The target is the ribosome maturation factor RimM: MNVPDDLVELGRIGEPYGLKGWINVLPSSEEPDVLLKSKQWWVSRLPSSEGAVVRRAAQPKFEDLVFEPFRVLQSKPHSSRIVAHLEGIEQPELAAQFKGRRVYVSRARFPAPAEGEYYWVDLVGCRVTNLEGRVLGTVTQVVDHGAHPILSVKSDAEQEMLIPFVAAYVVNVDTQAKQIQADWQEDY

The starting binder is a nanobody, numbered sequentially along its chain: AVQLQASGGGFVQPGGSLRLSCAASGFTLILYEIGWFRQAPGKEREFVSYITAGDGSTYYADSVKGRFTISRDNSKNTVYLQMNSLRAEDTATYYCAKKHPMLVSPLRINYGYWGQGTQVTVSS

Every structure and outcome here comes from a computer prediction, and none is measured.

What does G54R/L103I do to the strength of the complex? The binder's Gly54, in CDR2, has no steady partner, while its Leu103, in CDR3, rests against RimM's Glu117 and Tyr119. The pair is predicted to strengthen the complex, and both edits stay. Ile103 keeps the same neighbours, and Arg54 touches the target's Pro27 and Ser80, hydrogen-bonding to the Pro27 backbone. Arginine's reach may explain the gain, though the edits come together.

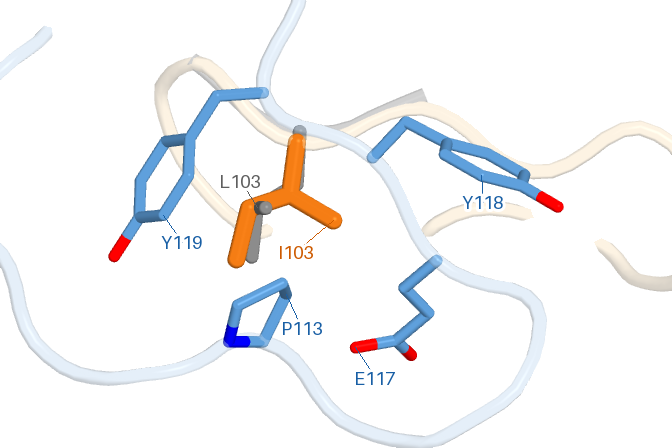
L103I beside RimM's Glu117 and Tyr119, with the old side chain gray, the new one orange and target residues blue. Only one of the repeated predictions is pictured each time, with dashes for its possible hydrogen bonds; the text follows the consensus of the predictions, so the two can differ.

Does T52K/S105V/P106F sacrifice binding strength? The binder's Thr52 grazes RimM's Glu30, its Ser105 hydrogen-bonds to the target's Gly116 backbone, and its Pro106 nestles against RimM's Tyr118, Phe165 and Val166. Yes, predicted strength falls far below that of the best design so far. The mutant has no reliable placement, so we can only suspect that a lost hydrogen bond or added bulk unsettles CDR3.

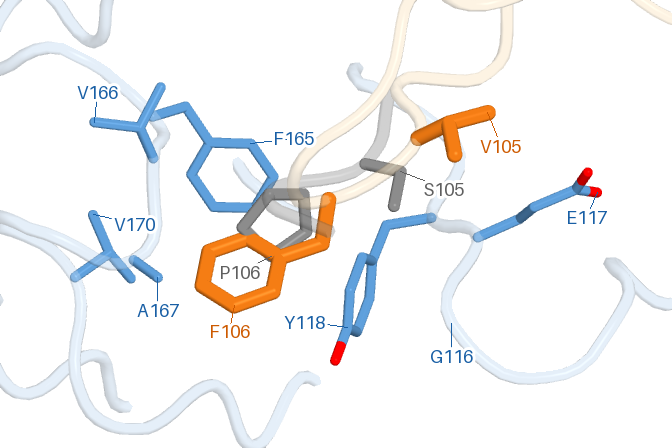
P106F and S105V near RimM's Gly116, Tyr118 and Phe165.

Is A53S/P101G harmful or helpful to the complex? The binder's Ala53 brushes RimM's Glu30, and its Pro101, in CDR3, lies against that residue and neighbouring Glu31. Helpful, the prediction says, and both edits are kept. Ser53 just reaches the target's Ser80, while the Gly101 backbone hydrogen-bonds to RimM's Glu31 and Trp120. Glycine offers flexibility and a backbone NH that proline lacks, perhaps outweighing a lost salt bridge between binder Lys98 and target Asp33.

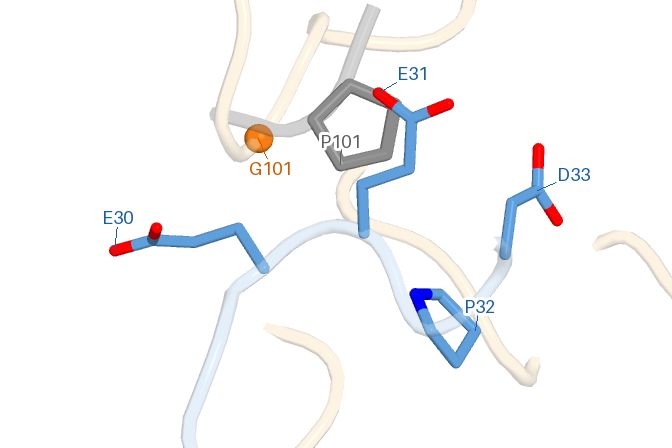
P101G alongside RimM's Glu30, Glu31, Pro32 and Asp33.

If we introduce Y32L/P106Y, should we expect the binder to improve? Its Tyr32, in CDR1, touches RimM's Pro32 and hydrogen-bonds to Asp33, and its Pro106 sits against the target's Tyr118, Phe165 and Val166. No, expect a steep decline, with no dependable binding position. Leucine cannot make tyrosine's side-chain hydrogen bond, and an aromatic ring at 106 may fit poorly; either could be responsible.

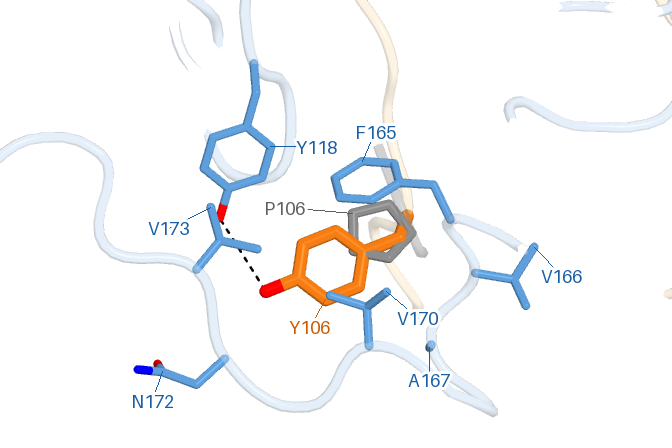
P106Y near RimM's Tyr118, Phe165 and Val166.

Any binding benefit from R54G/K99R? The binder's Arg54 now hydrogen-bonds to the backbone of RimM's Pro27 and Ser28, and its Lys99, in CDR3, forms a salt bridge with the target's Asp144. None; the pair is a predicted liability. Arg99 keeps the bridge and adds a hydrogen bond to RimM's Gly146 backbone, but Gly54 holds on to nothing, making the loss of Arg54 the likelier cause.

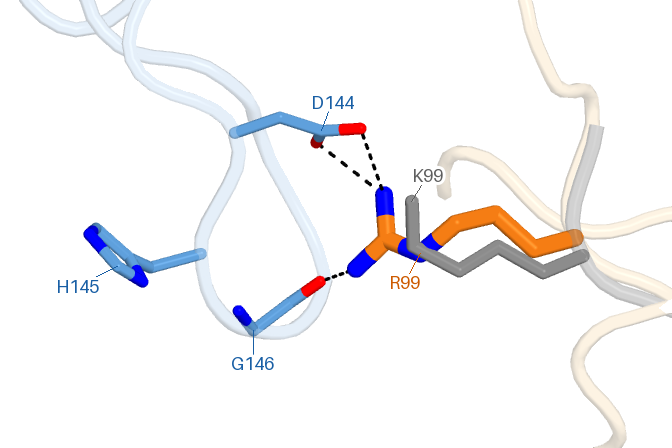
K99R beside RimM's Asp144, His145 and Gly146.

The binder's Met102, in CDR3, lies among RimM's Leu10, Ser29, Phe110 and Tyr119. True or false: M102F boosts affinity? False; predicted affinity stays about level, and methionine remains. Phe102 keeps those neighbours and the backbone hydrogen bond to the target's Trp120, and also presses against RimM's Val34 and Trp120. This largely hydrophobic pocket seems to accept either side chain, so extra contact need not bring a gain.

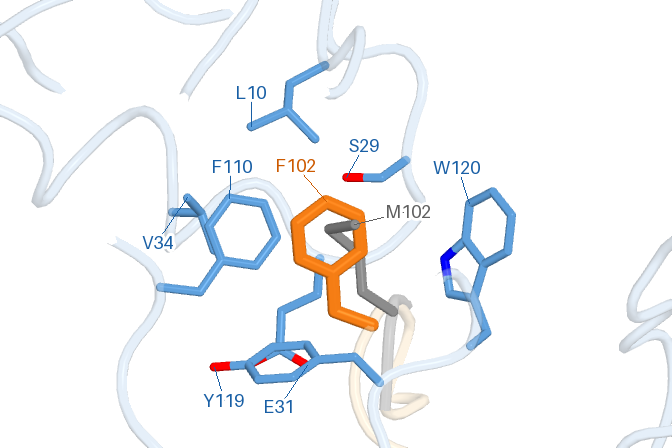
M102F among RimM's Leu10, Val34, Phe110, Tyr119 and Trp120.

What does I30V do to the complex, given that the binder's Ile30, in CDR1, leans on RimM's Ser79? It strengthens the modelled complex and is carried forward. Val30 touches the same serine. A shorter side chain may sit more comfortably against this loop, but the contacts don't explain the gain.

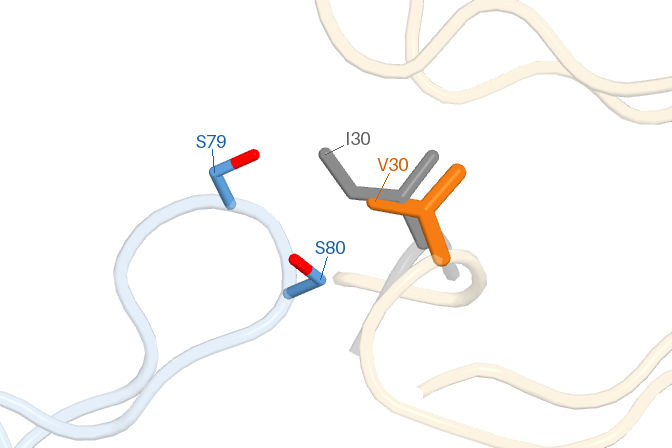
I30V next to RimM's Ser79 and Ser80.

Does Y59T/S105Y give up binding strength? The binder's Tyr59, in CDR2, makes no lasting contact, whereas its Ser105 hydrogen-bonds to RimM's Gly116 and touches Glu117. Yes, the predicted loss is large, and the mutant finds no convincing position. Trading a small, hydrogen-bonded serine for a bulky ring looks like the more probable cause.

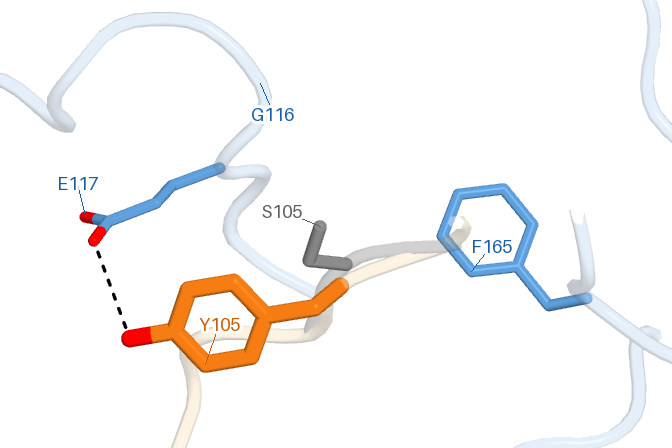
S105Y near RimM's Gly116, Glu117 and Phe165.

Does V104W/S105V help or harm? The binder's Val104 pairs backbone to backbone with RimM's Tyr118 and fits against Pro149 and Phe165, while its Ser105 holds the target's Gly116. It harms the predicted complex severely, leaving no trustworthy arrangement to inspect. Tryptophan may be too large for valine's space, and valine at 105 lacks serine's hydroxyl.

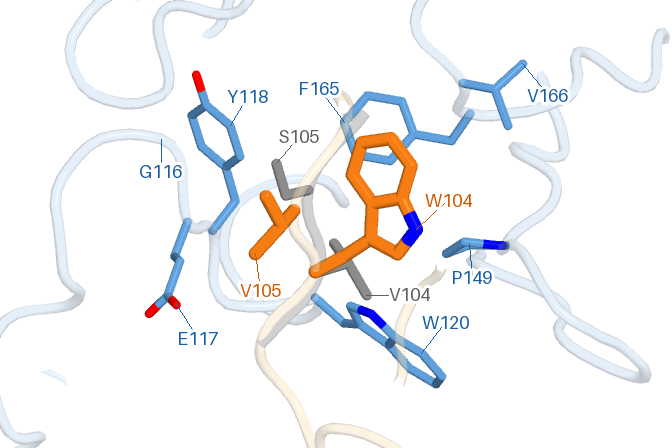
V104W and S105V near RimM's Gly116, Tyr118, Pro149 and Phe165.

Should we expect E33K/G101Y to improve the binder? Its Glu33, in CDR1, has no regular partner, and its Gly101 backbone hydrogen-bonds to RimM's Glu31. No, expect a decline. Lys33 gains a backbone hydrogen bond to the target's Glu30, while Tyr101 lies against RimM's Glu30 and Glu31 without glycine's bond. Several contacts elsewhere slip, suggesting that the ring may shift the binder, though we cannot separate the edits.

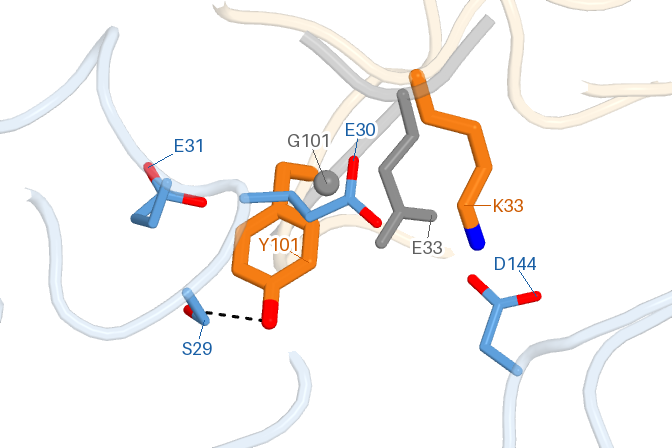
G101Y and E33K beside RimM's Glu30, Glu31 and Asp144.

Is there any benefit from G101R alone, which replaces that same glycine bonded to RimM's Glu31? None; it is a major predicted liability, and the mutant cannot be placed with confidence. Nearby acidic residues are not enough to make arginine welcome, probably because this position needs a small residue or glycine's backbone freedom.

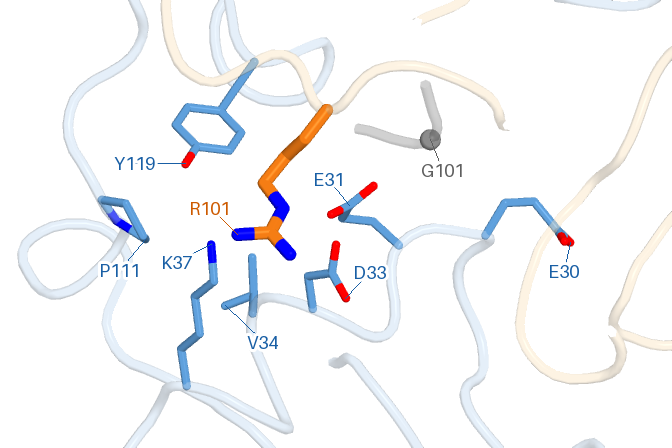
G101R laid onto the earlier design's pose, near RimM's Glu30, Glu31, Asp33 and Val34.

The binder's Leu31, in CDR1, sits among RimM's Pro32, Pro77, Ser80 and Arg81, and its Arg54 hydrogen-bonds to the target's Pro27. True or false: L31Q/R54Y raises affinity? False; computed affinity goes down. Gln31 hydrogen-bonds to the backbone of RimM's Ser79 and Arg81 but, of leucine's close packing, retains only Pro77. Tyr54 merely skims the target's Leu26. The new polar bonds apparently fail to repay what the two old side chains provide.

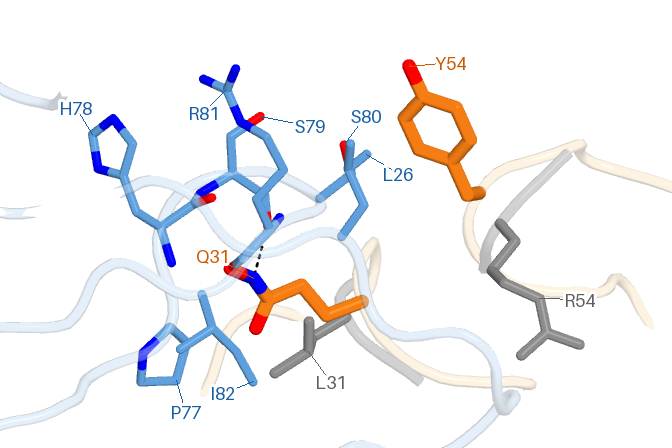
L31Q and R54Y near RimM's Leu26, Pro77, Ser79 and Arg81.

Does S105I/N110S cost binding strength? In the binder's CDR3, Ser105 holds RimM's Gly116, while Asn110 shares a backbone hydrogen bond with the target's Ala147 and touches Pro149. Yes, the predicted cost is heavy, and no clear binding mode emerges. Valine, tyrosine and isoleucine at 105 all accompany large losses, which implicates the missing serine, although each comes with another edit.

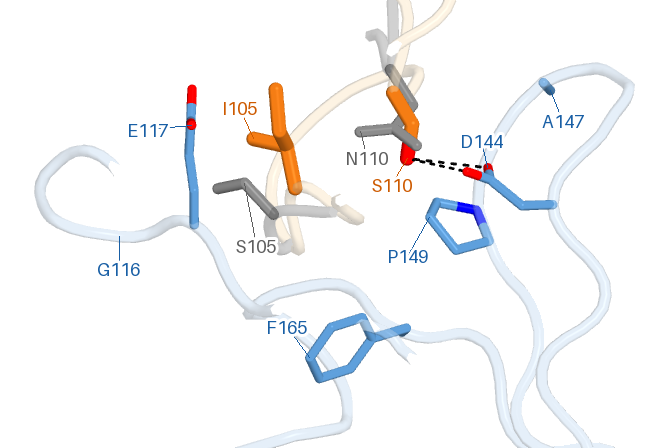
S105I and N110S near RimM's Gly116, Glu117, Ala147 and Pro149.

What does E33R, replacing the binder's unengaged Glu33, do to the strength of the complex? It is predicted to strengthen it, and this mutant becomes the best design so far. Arg33 forms a salt bridge with RimM's Glu30 and hydrogen-bonds to the Asp144 backbone. The binder's Tyr50 and Ser53 also gain hydrogen bonds, to the target's His145 and Glu30 respectively. A long, positive side chain plausibly suits this acidic patch, which also hints that tyrosine is the problem in E33K/G101Y.

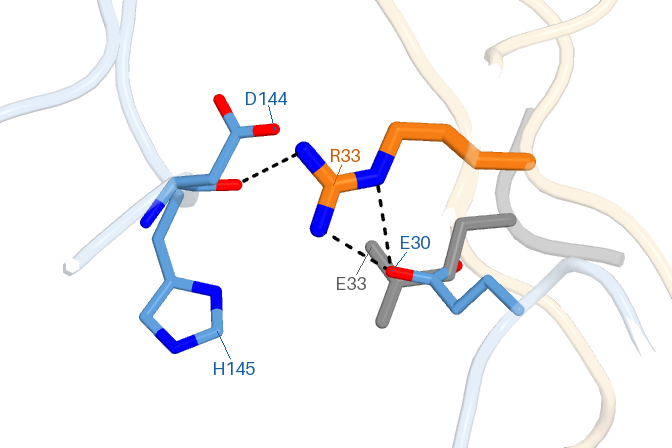
E33R beside RimM's Glu30, Asp144 and His145.

Is T52S/H100N/I109D harmful or helpful? The binder's Thr52, in CDR2, and His100, in CDR3, only brush RimM's Glu30 and Glu31 respectively, and its Ile109 has no steady contact. Helpful, by prediction, and all three edits stay. Asn100 settles against the target's Glu31, although the binder's Gly101 loses its bond there. Ser52 and Asp109 graze RimM's Glu30 and Ala147, and the binder's Arg108 and Asn110 gain contacts with the target's Glu117. CDR3 may be seated better, but no single edit can claim the credit.

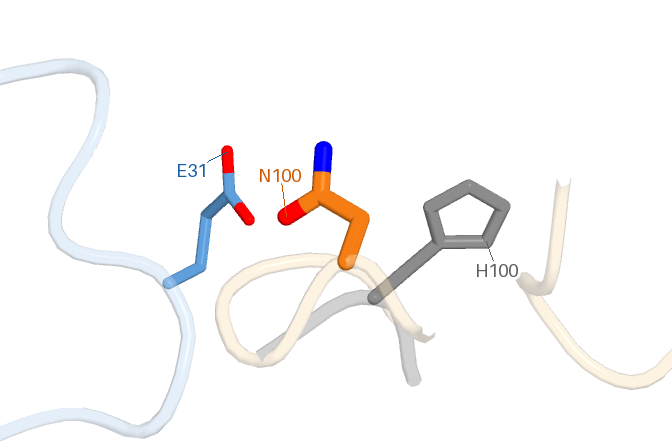
H100N next to RimM's Glu31.

That mutant is the best overall, predicted to bind far better than the start, with a confidently modelled interface. It carries I30V/E33R/T52S/A53S/G54R/H100N/P101G/L103I/I109D: AVQLQASGGGFVQPGGSLRLSCAASGFTLVLYRIGWFRQAPGKEREFVSYISSRDGSTYYADSVKGRFTISRDNSKNTVYLQMNSLRAEDTATYYCAKKNGMIVSPLRDNYGYWGQGTQVTVSS

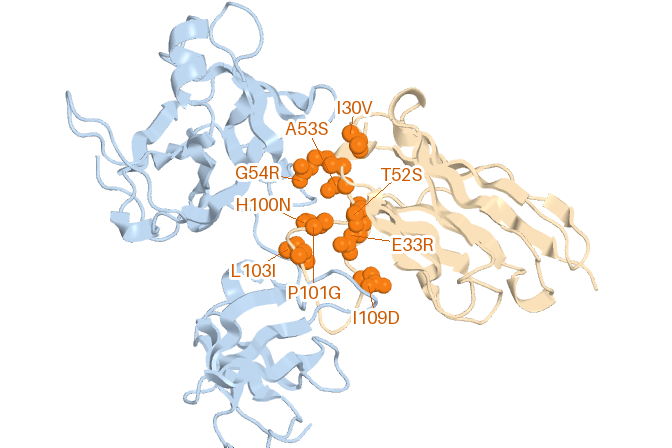
The whole final complex, with RimM pale blue, the binder pale orange and side chains that differ from the start as orange spheres.

So what does RimM want from a binder? The predictions favor a CDR3 whose backbone pairs with the target's Trp120, Tyr118 and Ala167 through hydrophobic residues: methionine or phenylalanine at binder position 102, valine at 104 and proline at 106. Alongside these, they favor flexible glycine at 101 and small, hydrogen-bonding serine at 105.

Around that core, they favor positive side chains that reach acidic partners: the binder's Arg33, Lys98, Lys99 and Arg108 meet RimM's Glu30, Asp33, Asp144 and Glu117 respectively. The binder's Val30, Leu31 and Tyr32 supply packing from CDR1, and its Arg54 reaches the target's backbone. Of the retained edits, only I30V and E33R show a benefit on their own.

The predictions argue against large residues at binder position 101, even a positive one. With less certainty, because the edits come in combinations, they also discourage bulkier side chains at 104 through 106 and giving up Leu31, Tyr32 or Arg54.